Student: The target is a bacterial Protein NO VEIN C-terminal domain-containing protein, with this sequence: MPGVPDVVLCDESGGFHFVELKASTTNAVDLRPHQVSWLSRHKHASTWVLVLRIADRGTRTKAPTPESISLYPGSEAMDLKFDGLKVEPVYRSDGKADWDRILDLIVSRET
The starting minibinder is: MDLEEITFDYVLHEDEDLPPEELPPLLEMRRALAERAIERGFKAVFFVGHVRRERDEGGRVRYVQVIRSLVPKDESTEEVREQFRALAALIQ

Here is the predicted structure of the unmutated complex.
Amino acid sequence: MPGVPDVVLCDESGGFHFVELKASTTNAVDLRPHQVSWLSRHKHASTWVLVLRIADRGTRTKAPTPESISLYPGSEAMDLKFDGLKVEPVYRSDGKADWDRILDLIVSRET
Amino acid sequence: MDLEEITFDYVLHEDEDLPPEELPPLLEMRRALAERAIERGFKAVFFVGHVRRERDEGGRVRYVQVIRSLVPKDESTEEVREQFRALAALIQ
């Protein structure tokens, strides 16, 4: 399944929510062409990109340092590929994510 | 919460290079999202895995995408298979 997002959530009602996970040390978000294509073909479904911005890649002896977590609708995948994290997210956290808030946003998606 | 992982195979015909490694914070984010979803009563979370190359019984090469699911320990395997079948039909 080329371009299918990394995580698929099946909610209490059996609805599916698709979440692509990306990490970056810059404002660029490396969405591959198949990922953008899949998200575009399924833009009417509950589709999302969740981006982990890392302030420092780390070394062999140090873990990477997380900076922020940003949630984008999958319909913005092309904009995200071109403009990166300059695109306004629907959710952004500096440091620790509020997973309840993120999940509320994801399951509230209407077609 | 006691969680179980159930694996499904999905045959893929396209070549796709997979990253050889993943950053630990990304893996932690993936797990945290999935675990919180299950705690809130989601039926399942599916992780779409990397493509691997396999030979079938006839010696033909095939590309298999492994999909893992995270579910509550007491969840019926049949119910998870029904959810996987629905997912597979949706993304075909």
Where do they meet?

Tutor: The binder's second strand pairs with the target backbone at D6, V8 and C10. Its first helix lies against target L21, W99 and L103, and its second against F16 and F18. Every structure and effect here is computed, and none is measured.

Student: What does the binder swap F42T do?

Tutor: Predicted affinity is about unchanged. In the loop before the second strand, F42 touches target L9, C10, D11, L103 and V107. Threonine keeps only L9 and C10, while binder A37 gains L9, so the ring seems dispensable. We keep the starting design.

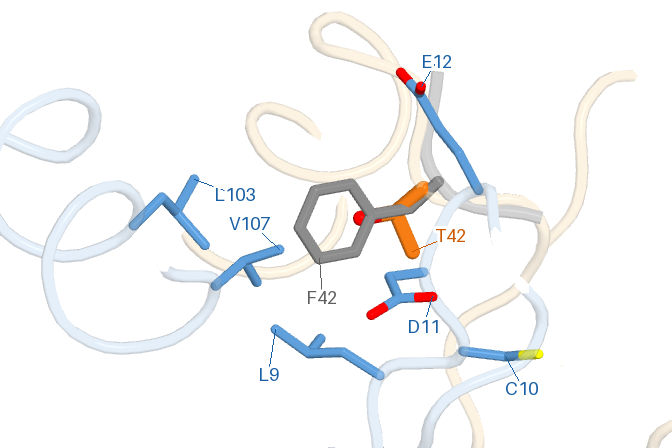
F42T near target L9, C10, L103 and V107, with the old side chain gray, the new one orange and target residues blue. These views use one predicted model apiece and draw its polar contacts as dashes; some don't hold up in repeat predictions, and the text doesn't count them.

Student: And K43L, on the second strand?

Tutor: It makes little difference to predicted affinity. Leucine keeps lysine's backbone hydrogen bond to target C10 and its packing against C10 and E12, so the charge appears unnecessary. K43 stays.

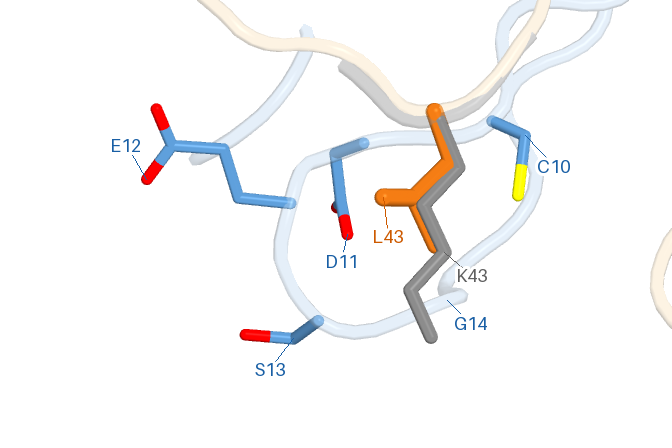
K43L beside target C10 and E12.

Student: What about K43H with A86R?

Tutor: Predicted affinity increases, and this mutant becomes the current lead. H43 keeps lysine's contacts and adds a hydrogen bond to the backbone of target E12. On the second helix, R86 touches target F16 as alanine did, but also reaches far enough to hydrogen-bond to the G14 backbone. Either swap could be responsible.

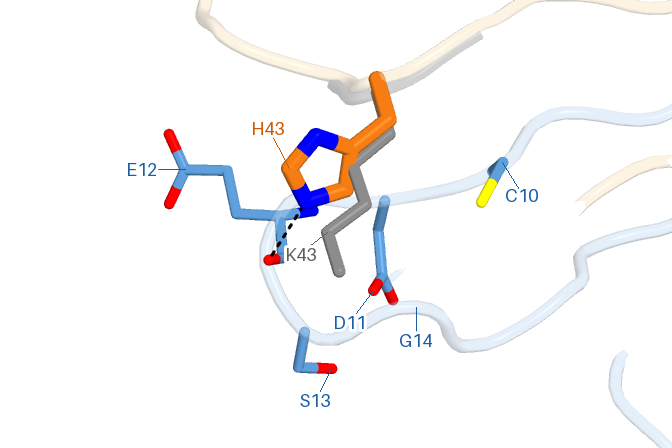
K43H beside target C10, E12 and G14.

Student: How does F47L fare?

Tutor: Predicted affinity decreases, so F47 remains. Both side chains meet target V7 from the second strand, but binder V48 loses V4 and Q65 loses its hydrogen bond to M1. Perhaps the larger ring helps position this edge of the interface.

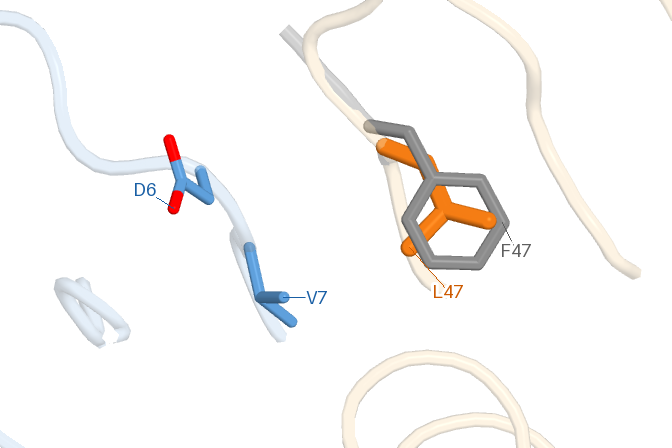
F47L near target D6 and V7.

Student: Suppose we combine R30I and L87D.

Tutor: There is a large decrease in predicted affinity, and both are dropped. On the first helix, R30 touches target V7 and L21, while isoleucine reaches only L21. On the second, L87 sits against V8, F16 and F18, while aspartate keeps only F16. A charge in that oily patch is probably costly, though the swaps cannot be separated here.

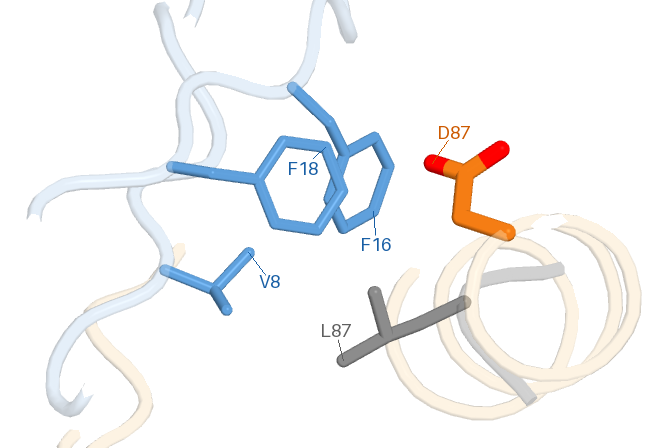
L87D with target V8, F16 and F18.

Student: What happens with L23A and L33Y?

Tutor: Predicted affinity decreases sharply, so neither is kept. Binder L23, in a loop, only grazes target A23 and R57, and alanine makes no lasting contact. On the first helix, L33 rests on W99 and L103, and tyrosine adds V7, L9, V19 and L21. Those additions may reflect crowding, but L23A could also contribute.

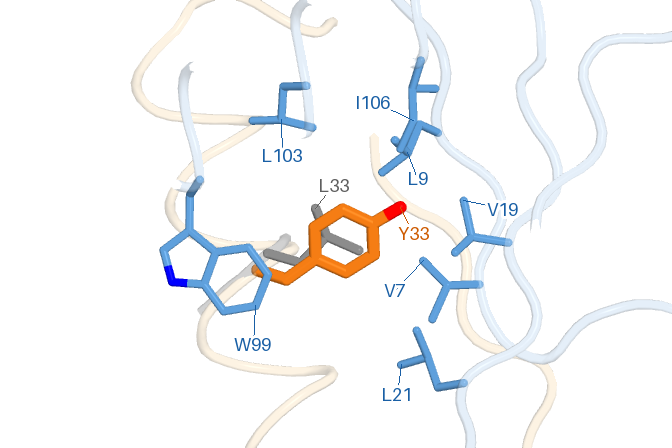
L33Y among target V7, L9, V19, L21, W99 and L103.

Student: And L87Q with I91V?

Tutor: This pair decreases predicted affinity and is set aside. Q87 holds target F16 but loses V8 and F18, and binder R86 loses F16 and G14. At the second helix's end, V91 retains F18, gives up V4, and gains W38 and H42, including a backbone hydrogen bond to H42. The helix may have shifted, through either swap.

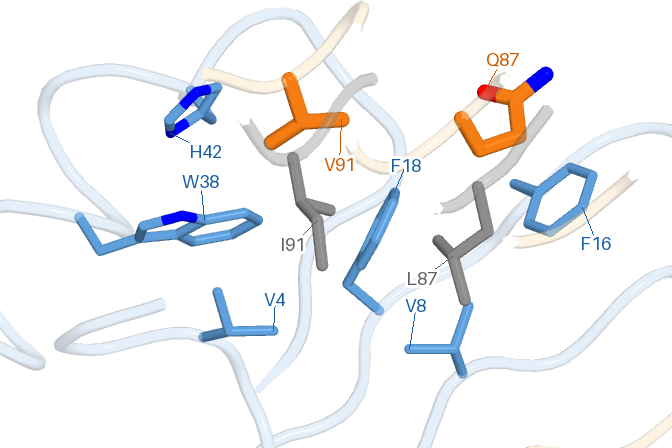
L87Q and I91V near target V8, F16, F18, W38 and H42.

Student: What does A37F do on the first helix?

Tutor: It brings a steep decrease in predicted affinity. Alanine touches target L103, and phenylalanine also reaches L9, C10 and D11. Binder F42 loses L9 and C10, and R40 loses its salt bridge to D100. The ring seems to displace its neighbours, so A37 stays.

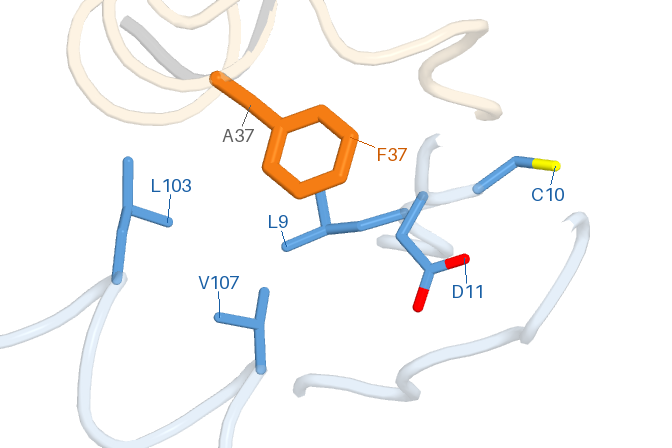
A37F against target L9, C10, D11 and L103.

Student: How about V48M, on the second strand?

Tutor: Predicted affinity increases, making this the current lead. Like valine, methionine touches target V4 and D6 and pairs with the D6 backbone. Binder Y10 and I91 gain contact with M1, while Q65 loses its hydrogen bond there. A longer, flexible side chain may suit the target's N-terminal segment, though its own contacts don't explain the gain.

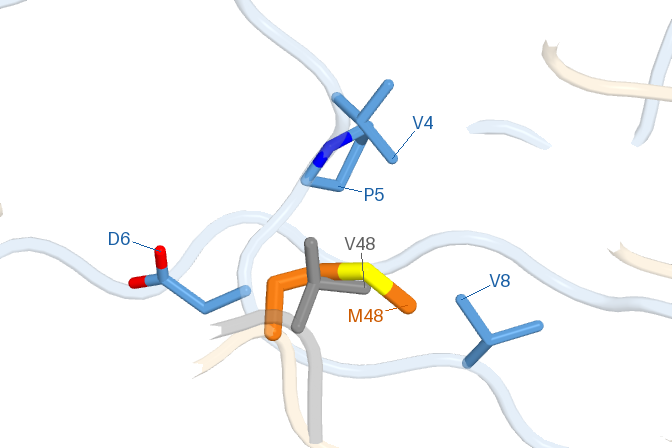
V48M beside target V4 and D6.

Student: And Y10M, on the first strand?

Tutor: Predicted affinity hardly moves. Either side chain lies against target M1, so that contact apparently needs no aromatic ring. Y10 is retained.

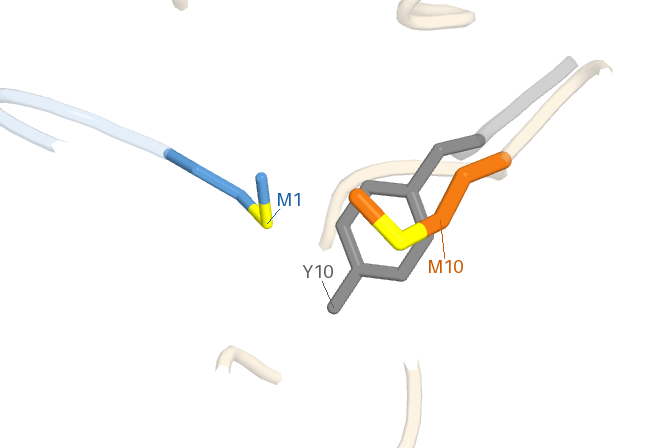
Y10M next to target M1.

Student: What about L33Q?

Tutor: That decreases predicted affinity, and L33 stays. Glutamine keeps target W99 but loses L103. Its polar amide probably suits this hydrophobic surface poorly. Together with the tyrosine mutant, this suggests a preference for a medium-sized, nonpolar side chain.

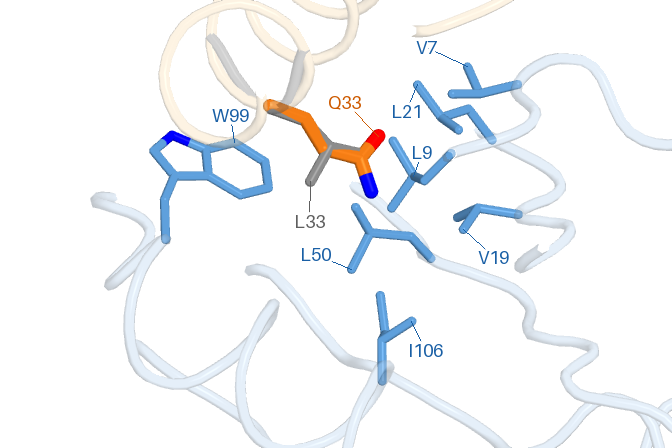
L33Q near target L21 and W99.

Student: What comes of P25E with L87A?

Tutor: Predicted affinity stays about level, and the current lead stands. On the first helix, E25 trades proline's contact with target P64 for L52, I54 and a salt bridge to R57. A87 loses V8 and F18, while binder F46 gains V8 and I91 gains W38 and H42. Gains may offset losses, or alanine may be easier to bury than a polar group.

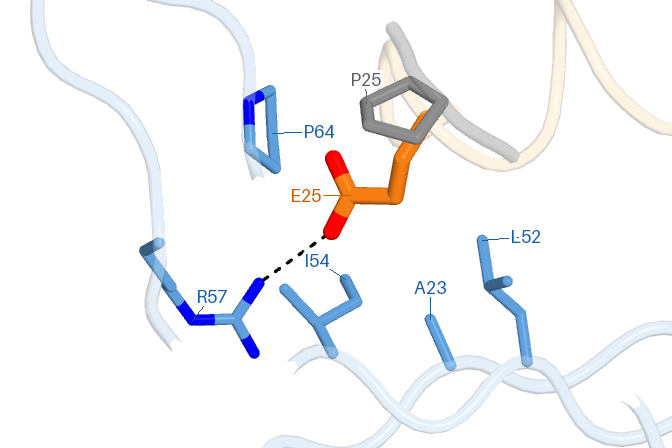
P25E near target L52, I54, R57 and P64.

Student: What if H43K restores the lysine?

Tutor: We get an increase in predicted affinity, and this becomes the current lead. Lysine gives up the hydrogen bond to target E12, keeps the C10 and E12 packing and strand pairing, and now touches G14. Binder F46 also gains V8. This suggests A86R drove the earlier paired gain, although M48 has since changed the setting.

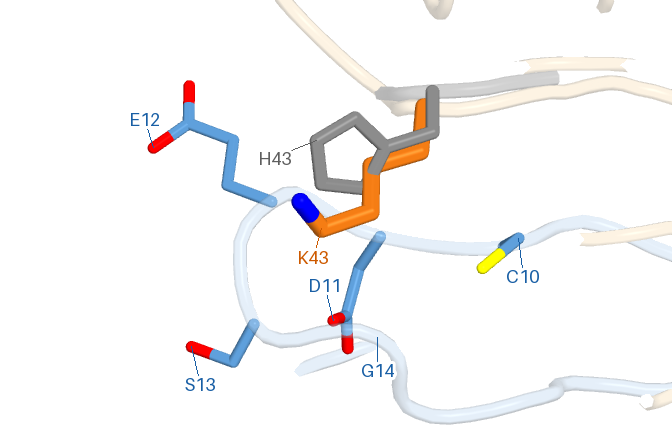
H43K beside target C10, E12 and G14.

Student: Does the charge reversal E14K matter?

Tutor: Predicted affinity is essentially the same. This binder loop residue only brushes target P2, and lysine finds no steady partner, so its charge probably matters little. We keep E14.

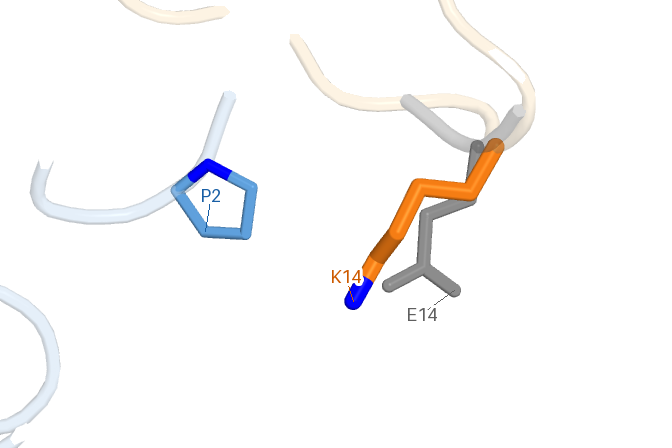
E14K near target P2.

Student: And A32S, on the first helix?

Tutor: Predicted affinity decreases, so A32 remains. Both residues touch target W99, though binder F46 loses V8. Serine's hydroxyl may be unwelcome against the ring, and serine also favors helices less than alanine does.

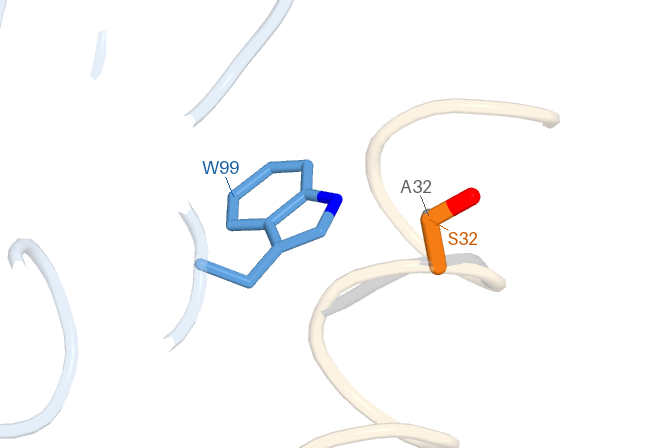
A32S against target W99.

Student: What does P19E do?

Tutor: It leaves predicted affinity about where it was. Neither residue makes sustained contact with the target from this loop, and P19 is kept.

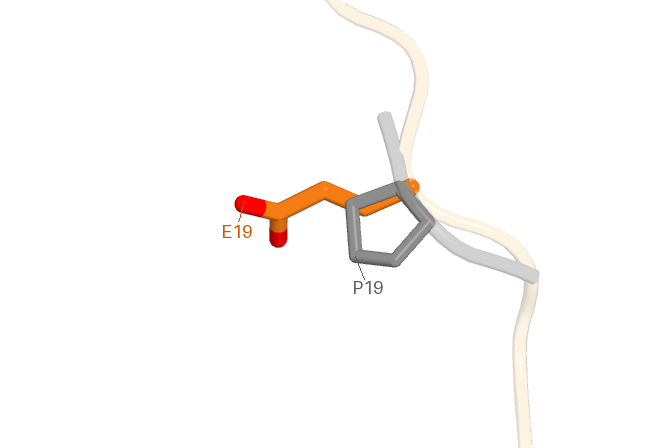
P19E, with no target residue close enough to show.

Student: And H13G?

Tutor: No real change in predicted affinity follows. This loop position has no regular target partner with or without its side chain, so H13 stays.

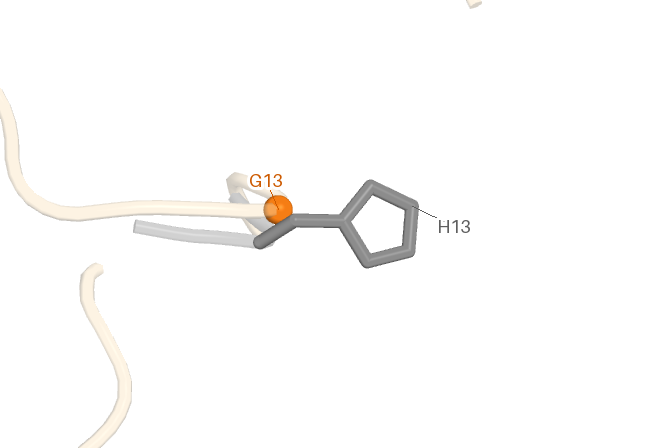
H13G, with no target residue near enough to draw.

Student: What about L87Q alone?

Tutor: Predicted affinity decreases greatly, and L87 stays. Glutamine again keeps target F16 but loses V8 and F18, while binder K43 loses G14 and Q83 loses C10. This isolates the cost of glutamine. Since alanine lost the same patch contacts in a mutant that held level, polarity may matter more than lost bulk, unless P25E compensated.

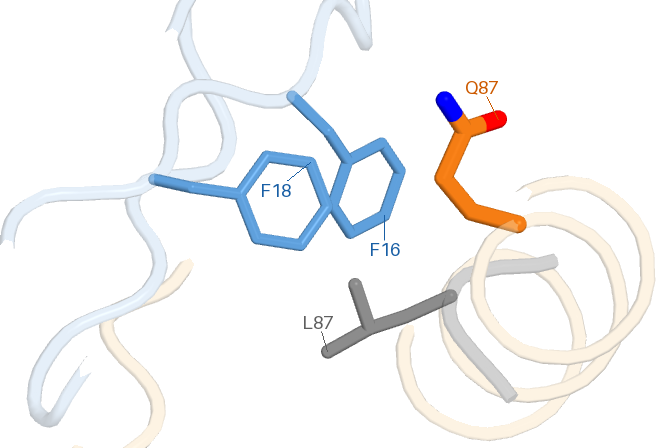
L87Q near target F16 and F18, with the old binder laid onto the new pose.

Student: Which design is best overall?

Tutor: The current lead, carrying V48M and A86R. Its predicted affinity is far higher than the start's, and its modelled interface is confident. Its sequence is: MDLEEITFDYVLHEDEDLPPEELPPLLEMRRALAERAIERGFKAVFFMGHVRRERDEGGRVRYVQVIRSLVPKDESTEEVREQFRRLAALIQ

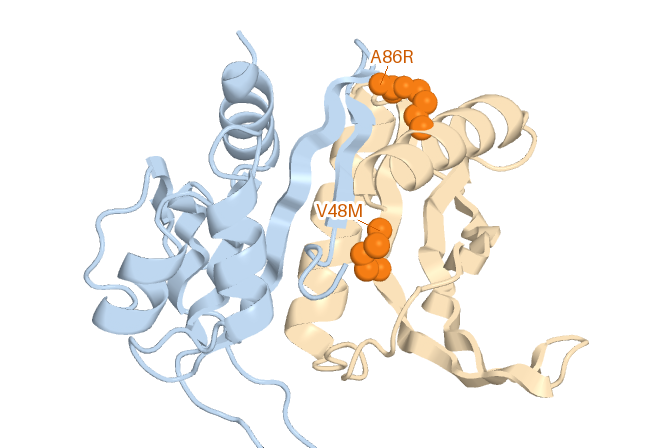
The final complex, with the target pale blue, the binder pale orange and side chains that differ from the start as orange spheres.

Student: So what does this target want from a binder?

Tutor: The predictions favor a strand paired with target D6, V8 and C10, flanked by helices covering hydrophobic surfaces. On the strand, they prefer phenylalanine to leucine at binder position 47, methionine to valine at 48, and lysine to histidine at 43.

On the first helix, they favor small A32 against target W99, small A37 against L103, and nonpolar L33 touching both. Binder M29 adds hydrophobic packing, and R36 and R40 form salt bridges with target D100 and, for R40, D104, though these three are untested. On the second helix, they favor L87 against target V8, F16 and F18, and probably R86 reaching the G14 backbone.

Binder positions 10, 13, 14, 19 and 42 tolerate the swaps tried. The predictions argue against polar side chains at 32, 33 and 87, and against a bulky ring at 37 and possibly 33, even when it touches more of the target.